Q: The target is a DUF6471 domain-containing protein from Pseudomonadota, with this sequence: MVDWYQVAGNVLRAELARQGISYRQLATLLAGIGVSETQRSIANKMSRGSFSFAFFLQCMRALGRMDFRVDLTDIS

The starting antibody Fv, numbered sequentially along each chain, is: VH: EVQLVESGGDLVKPGGSLKLSCAASGFTFSSYLMSWVRQTPDKRLEWVATITQDGDDTYYPDSVKGRFTISRDNAKNTLYLQMSSLKSEDSAMYYCARISYELGGAFGYWGQGTLVTVSA VL: DIVMTQSPSSLTVTAGEKVTMSCTSSQSDERSRYRNNFLTWYQQKPGQPPKVLIYWVSKRASGVPDRFTGSGSGTDFTLTISSVQAEDLAVYYCQNGNLFNPTFGGGTKLELK

Backbone model:
């Protein structure tokens, strides 16, 4: 059975890894666009994978992504 | 109304030290990332330091890393820049600046600056 | 470090002319060039600190006249003034929006003839 929470966390972790951005740096980038998050809160959200879609969008914006596409074909 | 007032600029000799202050008012100081940005005599702008809201993280360019320390006292609404091992290249107008999230993280508010001159 | 290259270094124009100036970011790595999307333009008039004109490449700050237009993508960005006014005499700086190492271009000085 697919753990969809793990899939969600992995999608966001992959984007952070692609850009070379740590959770601490993400907290700083989010603060730069007016989103208050801590490194610890980010780590917890990423570990659980149950973060809101709004949080995901905030992360994409803070990372400079103006569009994003998720490929679901390889999830098993 | 947002106000940033820098002070502490002076004439110093190479190798000397100086501490700059920036008094902030008109906004919740502890909610914002703050920076120092300098303008050299040839009018080039150089970022010199950024500090996070609670002071837990600081960032510097290589040109000042190890010589400059940004700090803040949120109870006093004051930003600081401790400068040491000063060089002639550090001569500039030093601005206190607020990272303004309503402007996409740009330096949205600047003080009028405080002048630092490093000369033998 | 990211280098922001502006050209030309100065312009002398007649009031009412269209002006275009450029800014190029050295940050071209596909993995990180999205951070150029925070590209900011500042205007600095004599005796004043810089003022934000344009942020996120193309968004005008509040109170900025619509004759100022920012554009570009990737590593190449432009600021256009569609009809220069006397009050537009200033130096214009671009800045990458990288919070961890913000850097400024060398500036373009706009003068009237």
């Amino acid at each position: 059975m697919v753990d969809w929470y793990q899939v969600a966390g992995n999608v966001l972790r992959a984007e952070l890894a692609r850009q070379g951005i740590s959770y601490r740096q993400l907290a700083t980038l989010l603060a730069g666009i007016g989103v208050s998050e801590t490194q610890r809160s980010i780590a917890n959200k990423m570990s659980r994978g149950s973060f809101s879609f709004a949080f995901f969008l905030q992360c994409m914006r803070a990372l400079g992504r103006m569009d994003f596409r998720v490929d679901l074909t390889d999830i098993s | 109304e947002v106000q940033l007032v820098e002070s502490g600029g002076d004439l110093v000799k190479p190798g000397g030290s100086l501490k700059l202050s920036c008094a902030a008012s008109g906004f919740t100081f502890s909610s914002y990332l703050m920076s120092w940005v300098r303008q050299t005599p040839d009018k080039r702008l150089e970022w010199v330091a950024t500090i996070t809201q609670d002071g837990d993280d600081t960032y510097y360019p290589d040109s000042v890393k190890g010589r400059f320390t940004i700090s803040r006292d949120n109870a006093k609404n004051t930003l600081y820049l401790q400068m040491s091992s000063l060089k002639s290249e550090d001569s500039a107008m030093y601005y206190c600046a607020r990272i303004s999230y309503e402007l996409g993280g740009a330096f949205g508010y600047w003080g009028q600056g405080t002048l630092v001159t490093v000369s033998a | 470090d990211i280098v922001m290259t502006q050209s030309p270094s100065s312009l002398t124009v007649t009031a009412g002319e269209k002006v275009t100036m450029s800014c190029t970011s050295s940050q071209s790595d596909e993995r990180s060039r999205y951070r150029n999307n925070f590209l900011t333009w500042y205007q600095q008039k004599p005796g004043q600190p810089p003022k934000v004109l344009i942020y996120w490449v193309s968004k005008r700050a509040s109170g900025v006249p619509d004759r100022f237009t920012g554009s570009g993508s990737g590593t190449d960005f432009t600021l256009t003034i569609s009809s220069v006014q006397a009050e537009d005499l200033a130096v214009y700086y671009c800045q990458n929006g990288n919070l961890f190492n913000p850097t400024f271009g060398g500036g373009t000085k706009l003068e009237l003839k």

A: All structures and binding outcomes here are computed, not measured.

Q: Does light Leu99→Ile, in CDR-L3, raise, lower or preserve binding?

A: It is predicted to preserve it. Leucine rests against Thr28 and Leu29 on a target helix, while isoleucine keeps only Leu29. The two similarly sized hydrophobic residues seem interchangeable, and the starting design remains the parent.

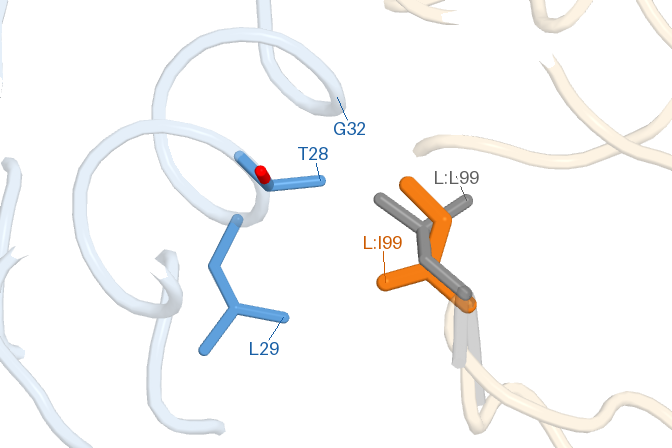
Light Leu99→Ile beside target Thr28, Leu29 and Gly32, with the old side chain gray, the new one orange and target residues blue. Dashes in these pictures mark polar contacts in a single prediction; the discussion ignores those that don't recur across predictions.

Q: Could heavy Asp57→Gly + light Tyr34→Phe cost the binder some grip?

A: No, the modelled grip stays about the same, so the parent stands. In CDR-H2, glycine gives up the aspartate's salt bridge to target Arg24. In CDR-L1, phenylalanine meets target Gln19, Gly64 and Arg65 as tyrosine does. The salt bridge may be dispensable, though the substitutions could offset each other.

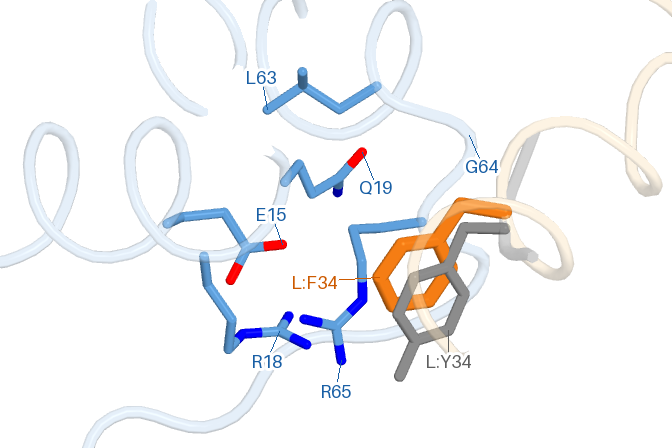
Light Tyr34→Phe near target Gln19, Gly64 and Arg65.

Q: Is it correct that light Phe100→Leu outperforms the parent?

A: Correct, it is predicted to bind better and becomes the new parent. Both side chains at this CDR-L3 position lie against target Gln25, Thr28 and Leu29, so the contacts alone don't explain the gain. A smaller, more flexible side chain may fit the helix more comfortably.

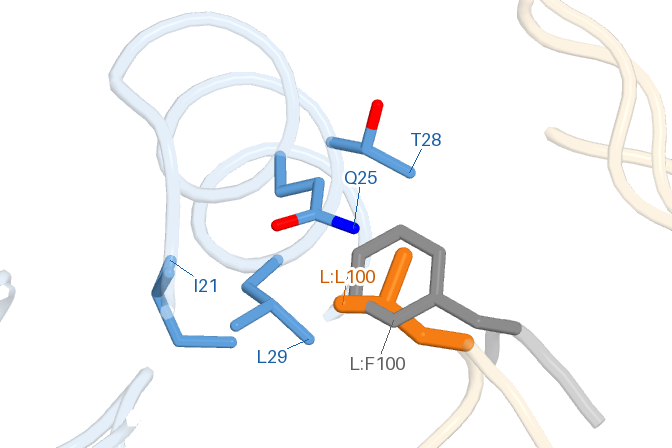
Light Phe100→Leu with target Gln25, Thr28 and Leu29.

Q: Is heavy Asp57→Trp predicted to strengthen or weaken binding?

A: To weaken it, so it is dropped. Tryptophan still touches target Arg24 but cannot form the salt bridge. Since the earlier glycine variant tolerates that loss, the ring's bulk may be the greater problem.

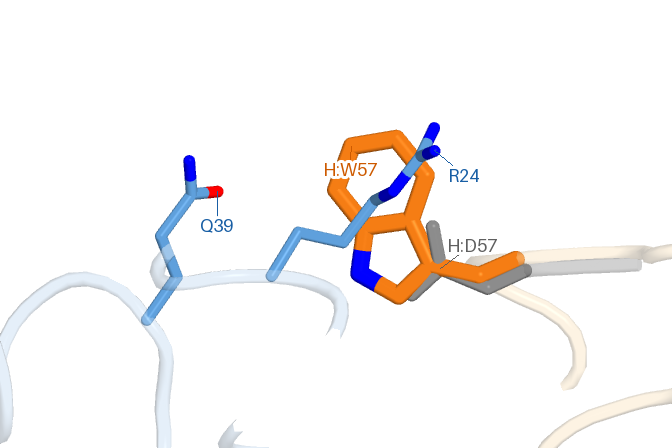
Heavy Asp57→Trp near target Arg24.

Q: What does light Phe38→Glu + light Leu100→Phe do to binding?

A: It lowers predicted binding sharply. Phe38, in CDR-L1, covers target Ala62, Leu63 and Gly64, whereas glutamate only grazes the area. Light Arg35 also loses a hydrogen bond to the backbone of target Gln19. Phe100 keeps leucine's contacts but undoes the earlier gain, so the glutamate cannot take all the blame. Neither is kept.

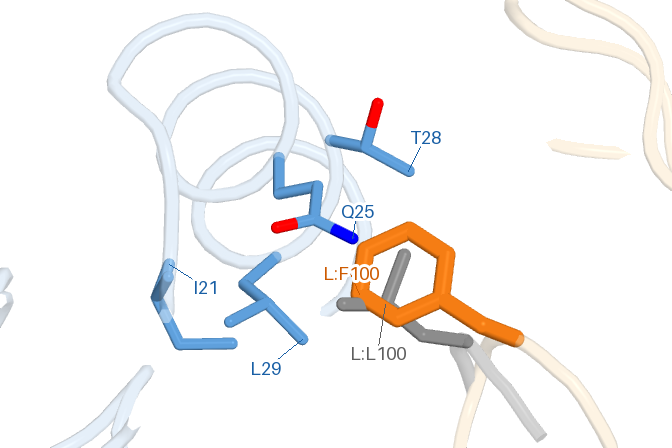
Light Leu100→Phe against target Gln25, Thr28 and Leu29.

Q: Could heavy Leu33→Ala + heavy Thr52→Ser loosen the hold?

A: Yes, the computed hold is far looser, and the parent stays. Leu33 in CDR-H1 touches target Ala31, and Thr52 in CDR-H2 touches target Thr28. The shorter replacements hardly reach the helix, and light Phe38 loses target Ala62 too. Lost packing is a likely cause, but the two substitutions' shares can't be separated.

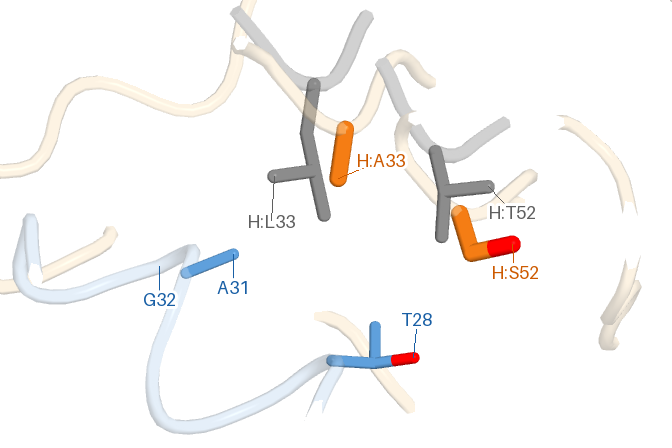
Heavy Leu33→Ala + heavy Thr52→Ser beside target Thr28 and Ala31.

Q: Does heavy Thr52→Val + light Leu100→Val outperform the parent?

A: No, it is predicted to do far worse and is discarded. Valine resembles threonine in shape but lacks its hydroxyl, and it only brushes target Thr28. At light 100, valine keeps target Gln25 and Thr28 but falls short of Leu29. Either loss could matter.

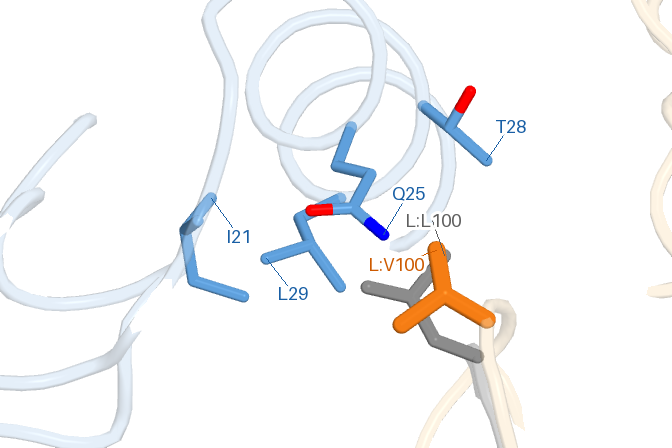
Light Leu100→Val with target Gln25, Thr28 and Leu29.

Q: Does light Tyr34→Phe alone strengthen or weaken binding?

A: Neither; predicted binding stays about level, and the parent is unchanged. In this parent, tyrosine hydrogen-bonds to target Arg65. Phenylalanine loses that bond, stays against target Gly64 and Arg65, and adds Gln19. The hydroxyl appears to contribute little overall.

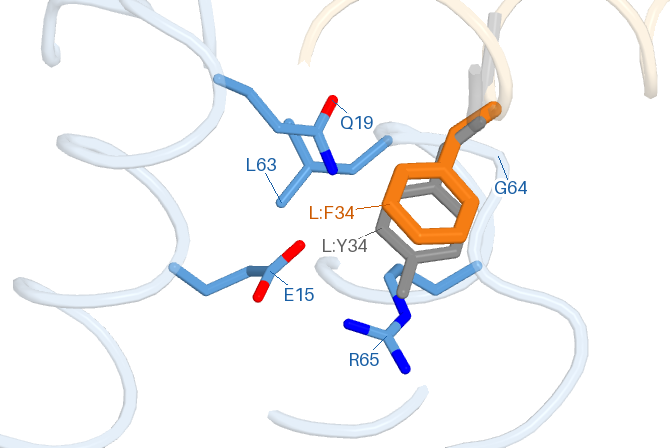
Light Tyr34→Phe beside target Gln19, Gly64 and Arg65.

Q: Does heavy Tyr59→Ser, in CDR-H2, raise, lower or preserve binding?

A: It lowers it in the predictions, so tyrosine stays. Tyrosine both presses against target Thr28 and hydrogen-bonds to it. Serine has a hydroxyl too, but makes no lasting contact, presumably because it is too short.

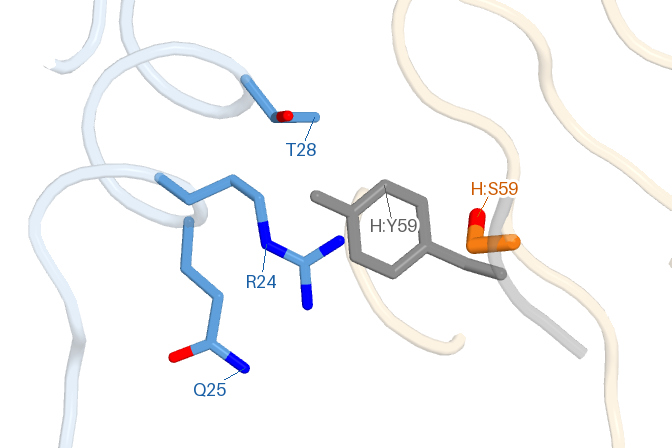
Heavy Tyr59→Ser near target Thr28.

Q: Could light Leu99→Asp cost the binder some grip?

A: Yes, the predicted grip is far weaker, and the variant is dropped. Leucine lies against target Leu29. With aspartate, no reliable binding arrangement emerges, so its contacts are unknown. A charge is plausibly costly beside this hydrophobic residue, where isoleucine is tolerated.

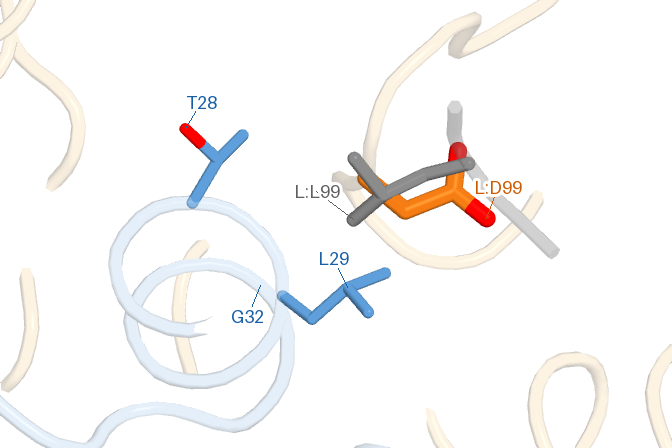
Light Leu99→Asp with target Thr28, Leu29 and Gly32.

Q: Would it be correct to say heavy Tyr59→Asn beats the parent?

A: Incorrect, it is predicted to underperform and is set aside. Like serine, asparagine loses both the packing and the hydrogen bond with target Thr28. Polarity seems insufficient without tyrosine's reach and ring.

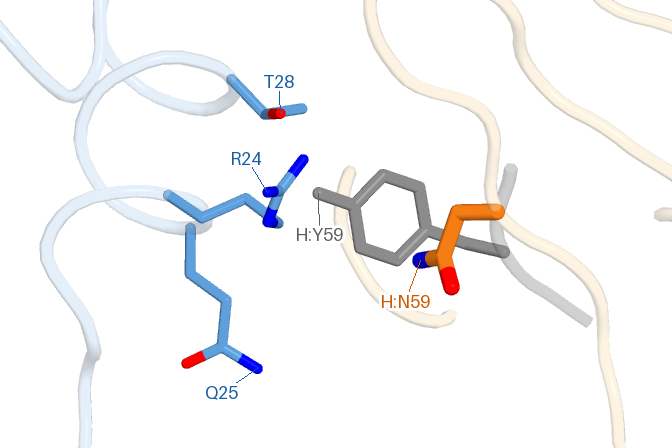
Heavy Tyr59→Asn near target Thr28.

Q: Is light Tyr34→Glu + light Leu99→Ile expected to strengthen or weaken binding?

A: To strengthen it, and both substitutions enter the parent. Glutamate replaces tyrosine's hydrogen bond to target Arg65 with salt bridges to Arg18 and Arg65, despite the like charge of target Glu15 nearby. Ile99 touches target Thr28 as well as Leu29, while light Arg35 and Phe38 lose their contacts with target Gln19 and Ala62, respectively. Isoleucine alone makes little difference in the starting design, which points to the glutamate without proving it.

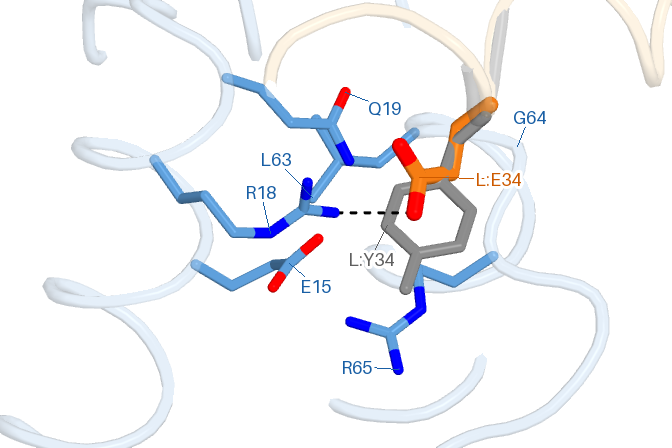
Light Tyr34→Glu among target Glu15, Arg18 and Arg65.

Q: How does light Asn37→Leu + light Phe38→Tyr, both in CDR-L1, affect binding?

A: It lowers predicted binding, so neither is kept. Asn37 hydrogen-bonds to the backbone of target Gly64 and touches Met66. Leucine bonds to Gly64 through its own backbone and adds target Arg61 and Arg65. Tyr38 trades target Leu63 for Ile33 and Ala62, hydrogen-bonding to the latter's backbone. These additions don't explain the decline, though light Glu34 does lose its packing against target Gln19 and Gly64.

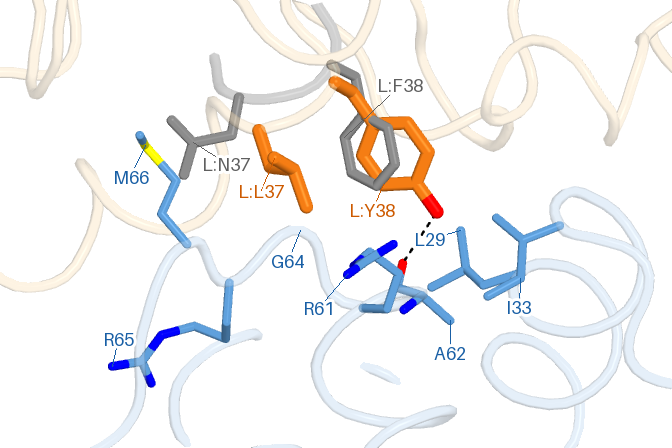
Light Asn37→Leu + light Phe38→Tyr near target Ile33, Ala62, Gly64 and Met66.

Q: Could light Glu30→Pro, in CDR-L1, loosen the grip?

A: No, the modelled grip is much as before, and the parent keeps glutamate. Both residues hydrogen-bond to target Arg18 through their backbone, which may be why the side chain matters little.

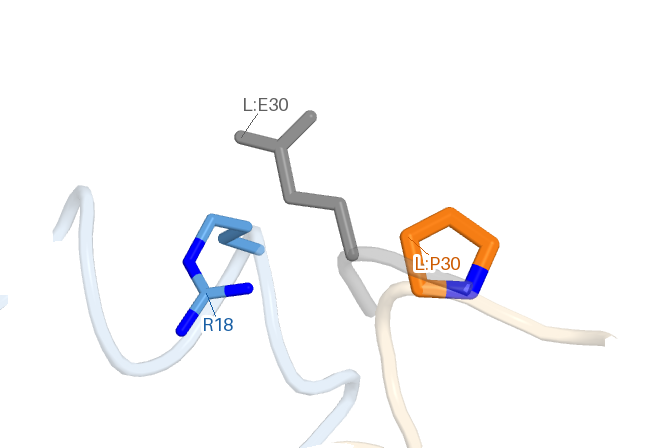
Light Glu30→Pro beside target Arg18.

Q: Does heavy Gly104→Leu, in CDR-H3, outperform the parent?

A: Yes, it is predicted to bind better and becomes the parent. Glycine scarcely meets target Gly32, whereas leucine reaches Ile33 and Arg61, apparently filling unused space. Neighboring heavy Gly105 gains a backbone-to-backbone hydrogen bond with target Gly32. Light-chain contacts shift too, with Trp56 moving from target Arg61 to Gly64.

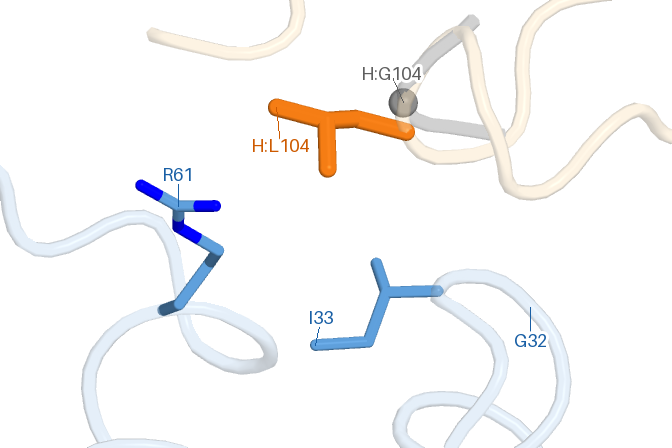
Heavy Gly104→Leu with target Gly32, Ile33 and Arg61.

Q: Does heavy Leu104→Asn + light Leu100→Asp strengthen or weaken binding?

A: It is predicted to weaken it greatly, so both leucines stay. Asn104 keeps target Ile33 and swaps packing against Arg61 for a hydrogen bond. Asp100 hydrogen-bonds to target Gln25 but loses leucine's packing along the helix. The new bonds apparently don't repay the lost hydrophobic contact, though neither substitution is isolated.

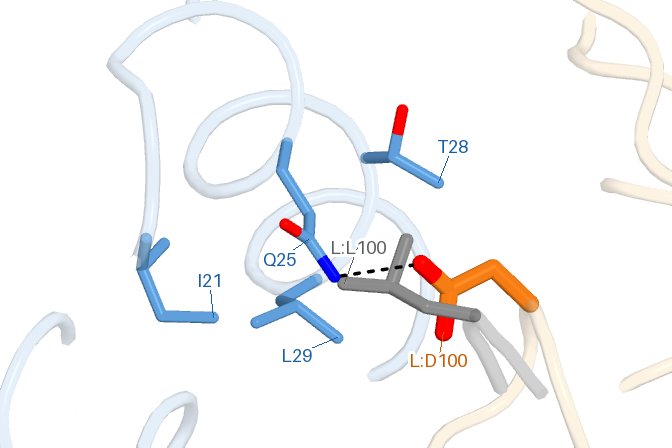
Light Leu100→Asp near target Gln25, Thr28 and Leu29.

Q: Which design is best overall?

A: The one carrying heavy Gly104→Leu + light Tyr34→Glu + light Leu99→Ile + light Phe100→Leu. It is predicted to bind far better than the starting design, with a confidently modelled interface.

Its sequence is: VH: EVQLVESGGDLVKPGGSLKLSCAASGFTFSSYLMSWVRQTPDKRLEWVATITQDGDDTYYPDSVKGRFTISRDNAKNTLYLQMSSLKSEDSAMYYCARISYELLGAFGYWGQGTLVTVSA VL: DIVMTQSPSSLTVTAGEKVTMSCTSSQSDERSRERNNFLTWYQQKPGQPPKVLIYWVSKRASGVPDRFTGSGSGTDFTLTISSVQAEDLAVYYCQNGNILNPTFGGGTKLELK

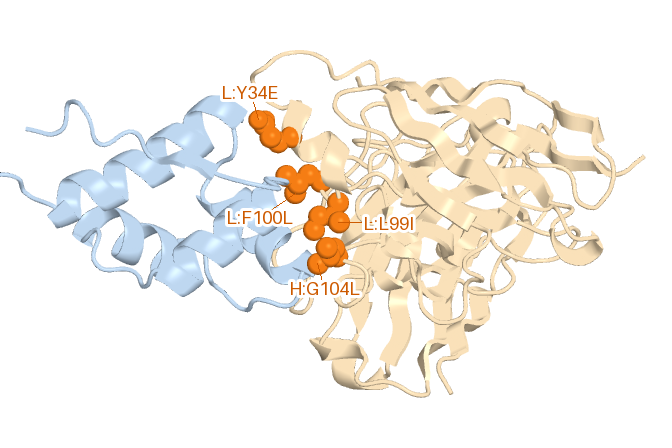
The final complex, with the target pale blue, the binder pale orange and side chains differing from the start as orange spheres.

Q: What does this target want from a binder?

A: The predictions favor hydrophobic packing along the target helix from Gln25 to Ile33: leucine at light 100, leucine or isoleucine at light 99, and leucine at heavy 104, which also reaches target Arg61. Heavy 59 favors tyrosine, long enough to meet target Thr28. At light 34, glutamate between target Arg18 and Arg65 appears useful.

Heavy Leu33 and Thr52 and light Asn37 and Phe38 look worth keeping, though the evidence comes only from paired substitutions. Light 30 tolerates proline, and the salt bridge from heavy Asp57 may be optional.

The predictions disfavor short polar residues at heavy 59, tryptophan at heavy 57, aspartate at light 99 and phenylalanine at light 100. Less certainly, they argue against shrinking the side chains that meet this helix or trading their packing for hydrogen bonds.